# An antibody Fv against the Glossina 10 kDa heat shock protein

This site on the mitochondrial 10 kDa heat shock protein of Glossina poses a problem of mixed chemistry. Nonpolar side chains lie beside acidic ones, and a terminal strand offers backbone hydrogen bonds. A binder must cover the nonpolar surface without leaving buried polar groups unpaired.

Target sequence: MAANAIKKVMPMLDRILVQRAEPMTATEGGIVLPESARSKMMQGTVIAVGPGARNHQNEHITPLIKKGDQVLLPGYGGTRVKMEDGKEYIIFRESDILAKYE

Starting Fv: VH: QVQLVQSGAEVKKPGSSVKVSCKASGGSIANQLISWVRQAPGQGLEWMGGIFLMLDILNYAQKFQGRVTITADESTSTAYMELSSLRSEDTAVYYCARARLIIKKKSGTILPIFNIWGQGTTVTVSS VL: QSALTQPASVSASPGQSITISCTGTSSDIGRYNGVSWYQQHPGKAPKLLIFDVSKRPSGVSHRFSGSKSGNTASLTISGLQAEDEADYYCASVATYFQAVFGTGTKVTVL

Predicted starting complex, target first:
């Protein structure tokens, strides 16, 4: 039920649907971000990716973010999407994604 | 539309300063790493520095330390690069570029990937 | 933080393959798997071709491929076409969010 509803959500243009993920506790080498910045952020898993923003020639600029990516997000903003599974889902613009993990 | 739009060409005298603007559309400037890269005539690309307000990142290339100031204004979604004490060898095209950051989970290393570029601003320094 | 070394120019006929080298040190290319490649046509801003050594963004031709061995990254252009005539730059992370570009390679299609 909830998985089918999530699969039906298709972000438009430069929008990316993310599901809030458990915070990453540490990398093996540690995270190099300032501690003050880390407290203002959250992490998420990319559930769906729009086709990308359009350029002046009305062509889509394909984002570097793909479904399944783990991403660093601002702790504020985005558009909350309430789903039947009770999990937190948020739509962000691609430009609002702070970083991706690999 | 996703783009970075830079201010127009400038002609400057040696010893003066120039401030180039880079307006971001399609998102908040605070959530992006904006870097400045210059290219002298017939020369290669040279990274100058970058700013990422949300992550508290402000870095300058050693070559420009002390002469370059990079800032950003969230309210206007605009980044700025100011280069002081201009000399003839500062004649170049100055680009702003947005980088996607990749965090390597094992090492924690952060890699910038410059996937969106401004159109460039020509700065000519002549006596 | 010295520029990464690239050949100044490479030329070949249409349909041939070329490889552009990008040599750094154990402190940049040898240390990080984050080499990217950029194409620049005259009068235009650079365009991302390859990131993370070998990954292509959507919309970039499969004729472009990247690899790395030790302190040297390589960009290969197969099936060379007239539109591939441009300048090519590699880039890597140096330290503390600092980037470094290569010296650039002019590709000429004969």
């Amino acid at each position: 039920m909830a998985a089918n509803a999530i699969k039906k959500v298709m972000p438009m243009l430069d929008r990316i649907l993310v599901q809030r993920a458990e915070p990453m506790t540490a990398t093996e080498g540690g995270i190099v971000l300032p501690e003050s910045a880390r407290s203002k952020m959250m992490q998420g898993t990319v559930i769906a990716v729009g086709p990308g923003a359009r350029n002046h020639q009305n062509e889509h600029i394909t984002p570097l973010i793909k479904k399944g990516d783990q991403v660093l997000l601002p702790g504020y903003g985005g558009t909350r999407v309430k789903m039947e599974d009770g999990k937190e889902y948020i739509i962000f613009r691609e430009s609002d994604i702070l970083a991706k993990y690999e | 539309q996703v783009q970075l739009v830079q201010s127009g060409a400038e002609v400057k005298k040696p010893g003066s300063s120039v401030k180039v603007s880079c307006k971001a559309s399609g998102g908040s400037i605070a959530n992006q790493l904006i870097s400045w890269v210059r290219q002298a005539p017939g020369q290669g690309l040279e990274w100058m520095g970058g700013i990422f307000l949300m992550l508290d990142i402000l870095n300058y290339a050693q070559k420009f330390q002390g002469r370059v100031t990079i800032t950003a204004d969230e309210s206007t979604s605009t980044a700025y690069m100011e280069l002081s004490s201009l000399r003839s060898e500062d004649t170049a095209v100055y680009y702003c570029a947005r980088a996607r950051l990749i965090i390597k989970k094992k090492s924690g290393t952060i890699l910038p990937i410059f996937n969106i570029w401004g159109q460039g601003t020509t700065v000519t320094v002549s006596s | 933080q010295s520029a990464l070394t690239q050949p100044a120019s490479v030329s070949a006929s249409p349909g041939q393959s070329i490889t552009i080298s990008c040599t750094g040190t154990s402190s940049d290319i040898g240390r990080y798997n984050g080499v990217s490649w950029y194409q620049q046509h005259p009068g235009k801003a650079p365009k991302l071709l390859i990131f993370d050594v070998s990954k292509r963004p959507s919309g970039v031709s499969h004729r472009f491929s990247g690899s790395k061995s030790g302190n040297t990254a390589s960009l290969t252009i197969s099936g060379l076409q007239a539109e591939d005539e441009a300048d090519y730059y590699c880039a890597s992370v140096a330290t503390y969010f600092q980037a470094v570009f290569g010296t650039g390679t002019k590709v000429t299609v004969l």

Every structure and binding outcome here is computed, not measured. Binder residues are marked HC (heavy chain) or LC (light chain), and unmarked residues belong to the target. Numbering is sequential along each chain rather than by an antibody scheme. Each step is built on and compared with the current lead, and its substitutions carry forward only where stated.

## CDR-H2 and the CDR-H3 tip

Step 1 makes HC Met54Phe, replacing a methionine that rests against Lys40, Pro74, Tyr76 and Leu98. The result is a predicted gain and becomes the current lead. Phenylalanine keeps those partners and adds Met41, which HC Leu55 gives up, while HC Gln32 reaches Ser95. A rigid ring probably fills this largely nonpolar patch better than a flexible chain.

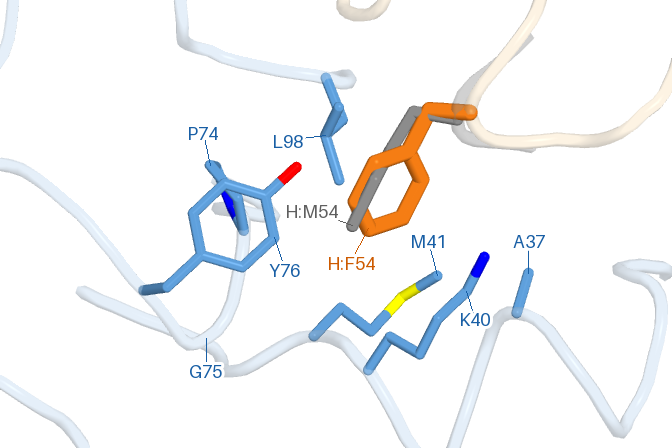
HC Met54Phe, with the old side chain gray, the new one orange, and target residues including Met41, Pro74, Tyr76 and Leu98 blue. In every panel, a dashed line is a polar contact in that particular model; only those that persist from model to model count as bonds in the text.

Step 2, HC Gly108Leu, adds a side chain where the CDR-H3 tip grazes Gly29, Gly30 and Ile31. It is predicted to bind worse. Leucine meets Gly30, and packing against Glu102 passes from HC Lys105 to HC Lys104, suggesting that the bulk shifts the loop.

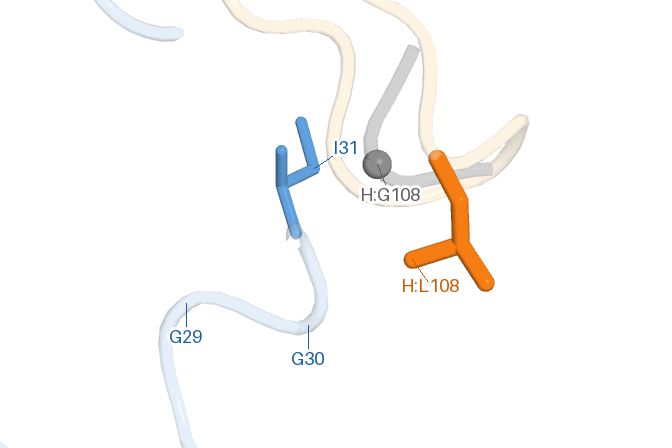
HC Gly108Leu beside Gly29, Gly30 and Ile31.

Step 3 combines HC Phe54Tyr in the Pro74 patch, HC Leu101Val at Ala99 and the Lys100 backbone, and HC Ile110Val, which only skims Val32 and Leu33. A weaker binder is expected. Tyrosine hydrogen-bonds to the Lys40 and Gly75 backbones but loses Met41. HC Val101 keeps its partners and HC Val110 meets Ile31. The new bonds may not repay burying a hydroxyl, though either valine could also be responsible.

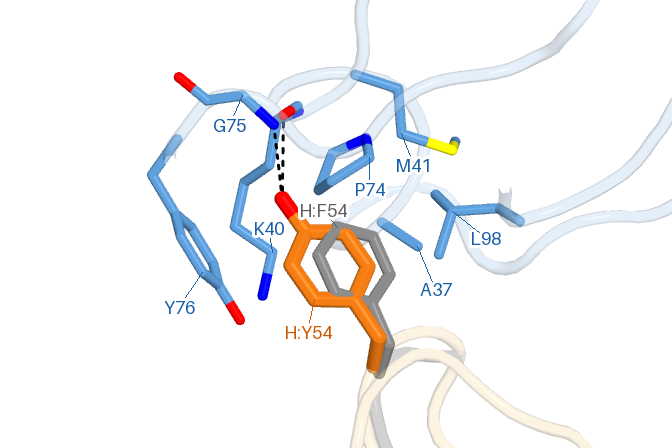
HC Phe54Tyr among Lys40, Met41, Pro74, Gly75 and Tyr76.

## CDR-H1 and the acidic helix

Step 4 is HC Asn31Glu. The asparagine hydrogen-bonds to Asp96 and lies against Leu98. The predicted loss is large. Glutamate touches Pro74 and Leu98 but trades the hydrogen bond for a negative charge near Asp96, so repulsion is the likely cause.

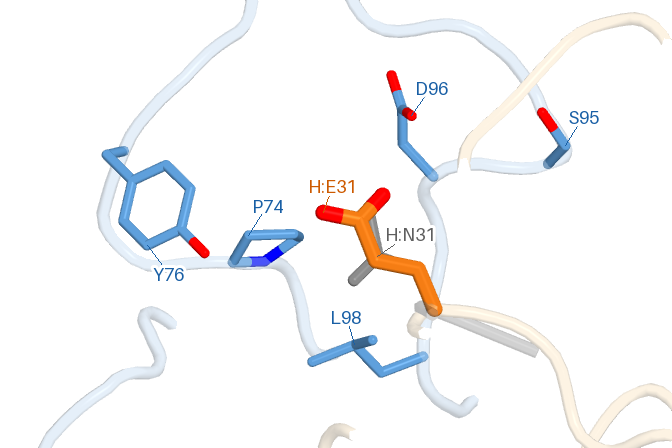
HC Asn31Glu with Pro74, Asp96 and Leu98.

## CDR-H3 and the neighbouring light chain

In step 5, HC Ser107Asn alters a residue that brushes Gly29 and Gly30. It is predicted to be tolerated, with little change. Asparagine stays similarly peripheral, which may explain this, although HC Gly26 loses its backbone bond to Ser95.

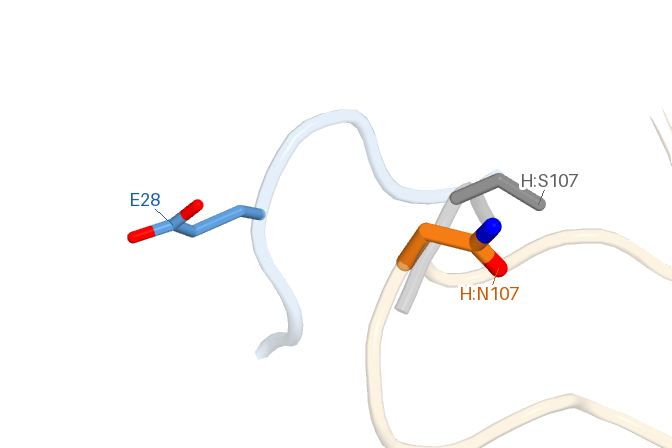
HC Ser107Asn near Glu28.

Step 6 brings together HC Arg98Asn at a salt bridge with Glu94, HC Ile102Pro against Lys100 and Glu102, and LC Pro57Glu against Leu64. The combination is predicted to be severely damaging. The complex cannot be modelled reliably, so its contacts are unknown. Removing the bridge, putting proline in a paired strand and placing charge beside a leucine are all plausible costs.

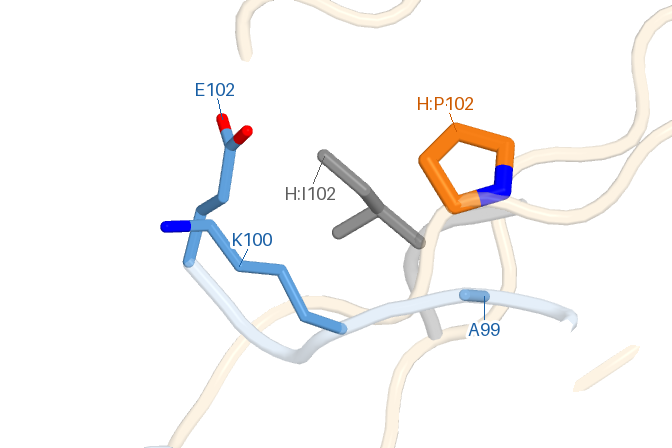
HC Ile102Pro with Ala99, Lys100 and Glu102.

Step 7 makes HC Lys105Leu, LC Tyr96Arg and LC Phe97Leu. The lysine lies along Tyr101 and Glu102, pairing with the latter's backbone, while the two aromatics lightly touch Val32 through Pro34. Predicted binding is worse. HC Leu105 keeps its partners and adds Met24, but neither new LC residue holds a contact. These changes do not single out a cause.

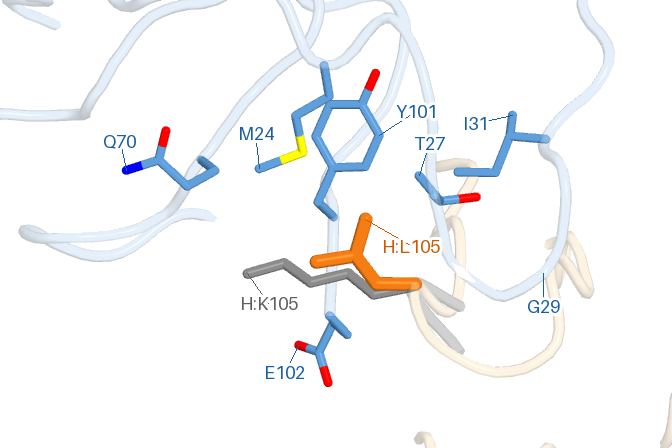
HC Lys105Leu beside Met24, Tyr101 and Glu102.

Step 8, HC Ile113Phe, enlarges a side chain resting on Leu64. This gives a predicted loss. The ring still meets Leu64 and HC Lys104 gains a salt bridge to Glu102, but HC Arg100 loses packing with Ile97, as does HC Ile102 with Lys100. The ring probably crowds its neighbours.

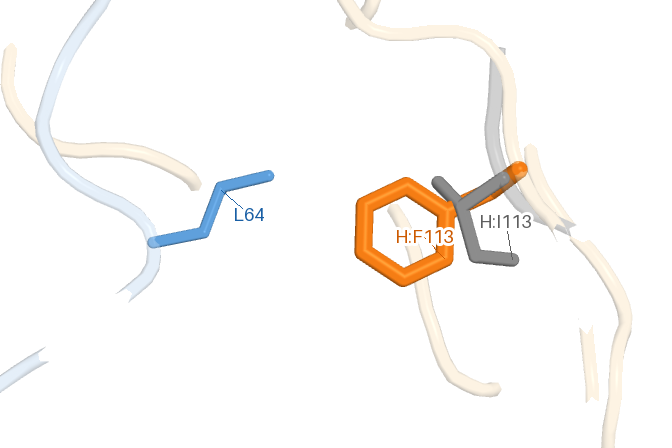
HC Ile113Phe against Leu64.

Step 9, LC Tyr96Ser, removes a ring in glancing contact with Val32 and Pro34. Binding is expected to stay about the same. Serine makes no lasting contact, suggesting that the ring contributes little in this lead.

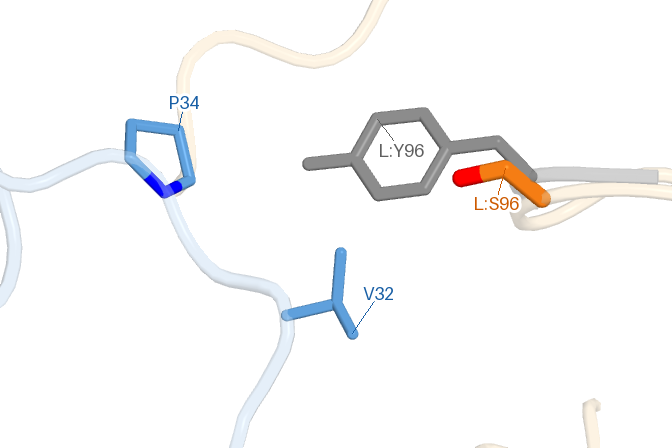
LC Tyr96Ser near Val32 and Pro34.

## The helix rim and terminal strand

Step 10 joins HC Asn31Leu at Asp96 and Leu98, HC Gln32Leu at Ser95, and LC Tyr96Pro at the Val32 fringe. Together they are predicted to be neutral. HC Leu31 loses the Asp96 hydrogen bond but adds Pro74, HC Leu32 stays on Ser95, and LC Pro96 has no stable partner. Added packing, including HC Leu55 on Met41, may offset the missing bond.

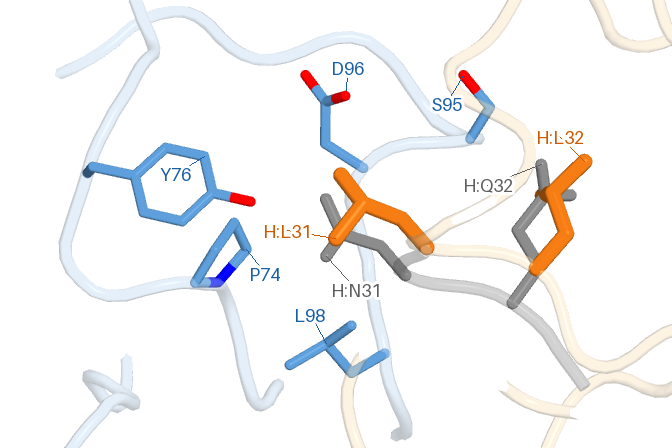
HC Asn31Leu and HC Gln32Leu with Pro74, Ser95, Asp96 and Leu98.

Step 11 makes HC Gly27Tyr, loosely adjoining Arg93, Ser95 and Asp96; HC Asn31His, at Asp96 and Leu98; and HC Ile102His, at Lys100 and Glu102. The design is expected to be a weaker binder. HC Tyr27 meets Ser95, and HC His31 keeps the Asp96 bond while adding Pro74. However, HC His102 loses Glu102, and the salt bridges of HC Arg98 and LC Lys55 disappear. These losses may outweigh a new bridge from HC Lys104 to Glu102.

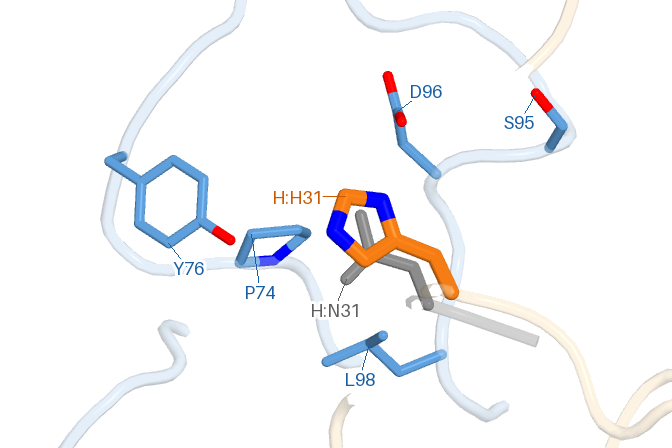
HC Asn31His beside Pro74, Asp96 and Leu98.

Step 12 couples HC Lys105Asp, at Tyr101 and Glu102, with HC Ile110Leu and LC Tyr96Lys, both at the margin near Val32. A large predicted loss follows. None of the new residues stays engaged, and LC Lys55 leaves Glu102 for the like-charged Lys100. Repulsion between HC Asp105 and Glu102 may undo their backbone pairing, though that substitution is not tested alone.

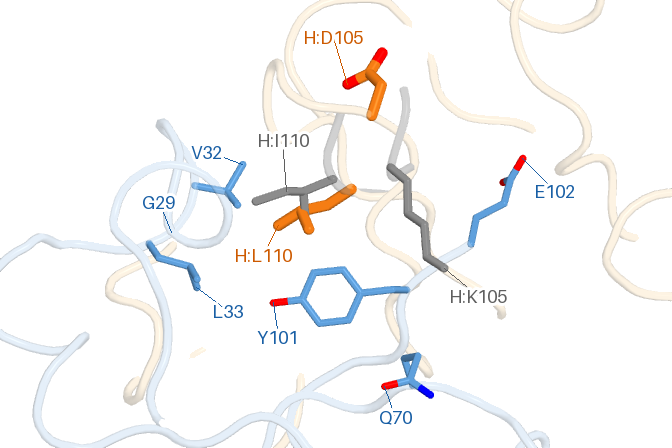
HC Lys105Asp and HC Ile110Leu with Val32, Leu33, Tyr101 and Glu102.

Step 13 makes HC Gly26Met, HC Ser28Gly and HC Gly108Gln. The HC Gly26 backbone bonds to Arg93 and Ser95, while the other two skim the Ser95 and Gly30 regions, respectively. The set is predicted to be damaging. Methionine trades those bonds for contact with Ala53, the others remain marginal, and HC Lys105 releases Glu102. Lost backbone bonding is a likely contributor.

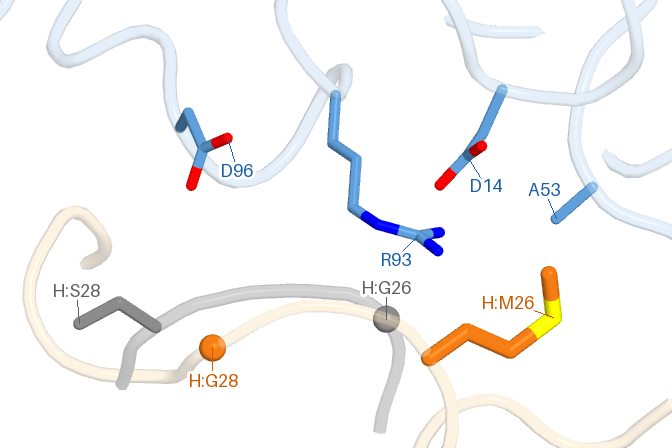
HC Gly26Met and HC Ser28Gly near Ala53, Arg93 and Asp96.

Step 14 introduces HC Gly26Arg at those same Arg93 and Ser95 bonds, HC Leu101Phe at Ala99 and Lys100, and HC Ser107Tyr near Gly29 and Gly30. It is predicted to bind much worse. No dependable arrangement of the complex emerges, so contacts cannot explain the result. Crowding at Ala99 is one possibility.

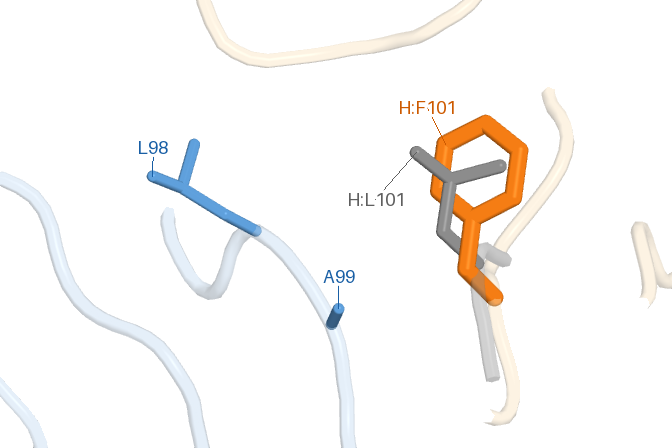
HC Leu101Phe beside Leu98 and Ala99.

Step 15 combines HC Asn31Phe at Asp96 and Leu98, HC Leu101Ile at Ala99 and Lys100, and LC Thr95Gly at a position without lasting contact. The set is predicted to be advantageous and becomes the current lead. HC Phe31 gives up the hydrogen bond but extends onto Pro74 and Tyr76. HC Ile101 preserves the strand pairing, and LC Gly95 remains unengaged. Elsewhere, HC Gln32 bonds to the Ser95 backbone and HC Ile103 reaches Val32. Broader aromatic packing is a plausible reason, but no single substitution can be credited.

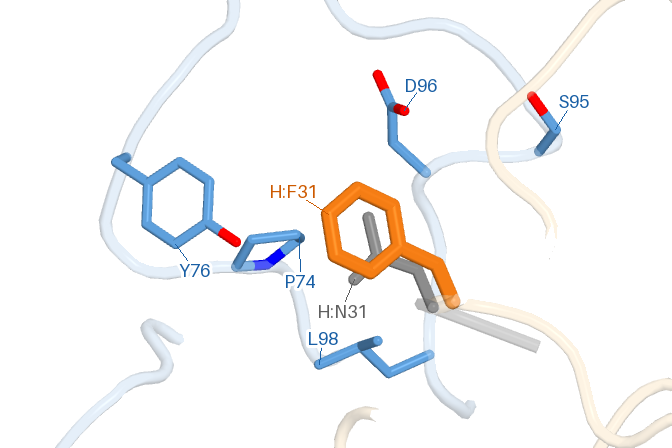
HC Asn31Phe with Pro74, Tyr76, Asp96 and Leu98.

## The CDR-H2 edge and light-chain loops

Step 16 makes HC Leu55Tyr, LC Lys55Asn and LC Tyr96Asp. In the current lead, the leucine brushes Leu33, Pro34, Ala37 and Met41, the lysine bridges to Glu102, and the tyrosine now bonds to the Val32 backbone. A much weaker binder is expected. HC Tyr55 settles against Pro34, Ala37 and Met41, but both LC interactions vanish, along with the HC Phe54 backbone bond to Lys40. The extra packing probably cannot repay these polar losses.

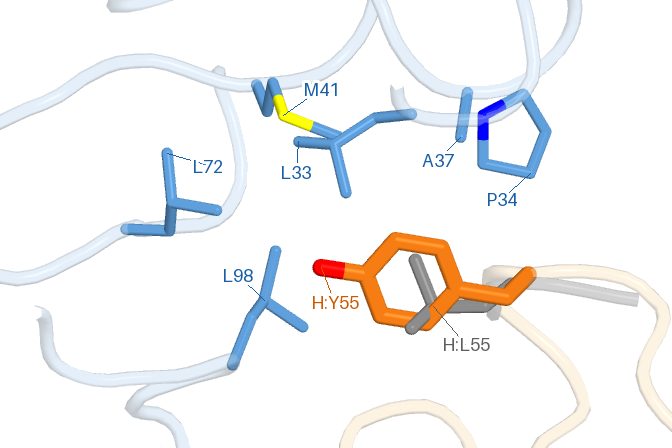
HC Leu55Tyr among Leu33, Pro34, Ala37 and Met41.

## The whole interface

The best design is the lead from step 15, carrying HC Asn31Phe, HC Met54Phe, HC Leu101Ile and LC Thr95Gly. It is predicted to bind far better than the starting Fv.

Final Fv: VH: QVQLVQSGAEVKKPGSSVKVSCKASGGSIAFQLISWVRQAPGQGLEWMGGIFLFLDILNYAQKFQGRVTITADESTSTAYMELSSLRSEDTAVYYCARARIIIKKKSGTILPIFNIWGQGTTVTVSS VL: QSALTQPASVSASPGQSITISCTGTSSDIGRYNGVSWYQQHPGKAPKLLIFDVSKRPSGVSHRFSGSKSGNTASLTISGLQAEDEADYYCASVAGYFQAVFGTGTKVTVL

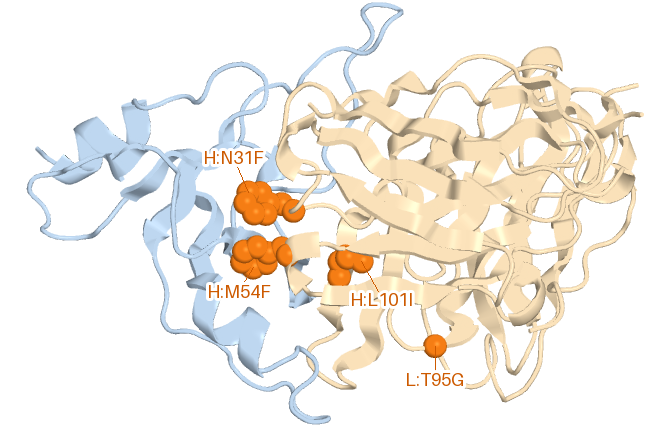
The final complex, with the target pale blue, the binder pale orange and the side chains that differ from the start as orange spheres.

The predictions favor nonpolar rings over Pro74, Tyr76 and Leu98: phenylalanine at HC 54, supported by a single substitution, and at HC 31, supported only in combination. Along the terminal strand, they favor backbone pairing from HC 101, 103 and 105 to Lys100 and Glu102, with aliphatic side chains at HC 101 to 103. The favored designs also keep HC Arg98 and HC Arg100 at Glu94, LC Lys55 at Glu102, and the backbone bonds of HC Gly26.

The clearest things to avoid are glutamate at HC 31, leucine in place of HC Gly108 and phenylalanine in place of HC Ile113 at Leu64. Combined substitutions also cast suspicion on an acid at HC 105 and proline at HC 102. HC 107 accepts asparagine and LC 96 accepts serine, although the latter is tested before LC Tyr96 acquires its hydrogen bond. Overall, the predictions favor added nonpolar contact that leaves the strand pairing and salt bridges intact.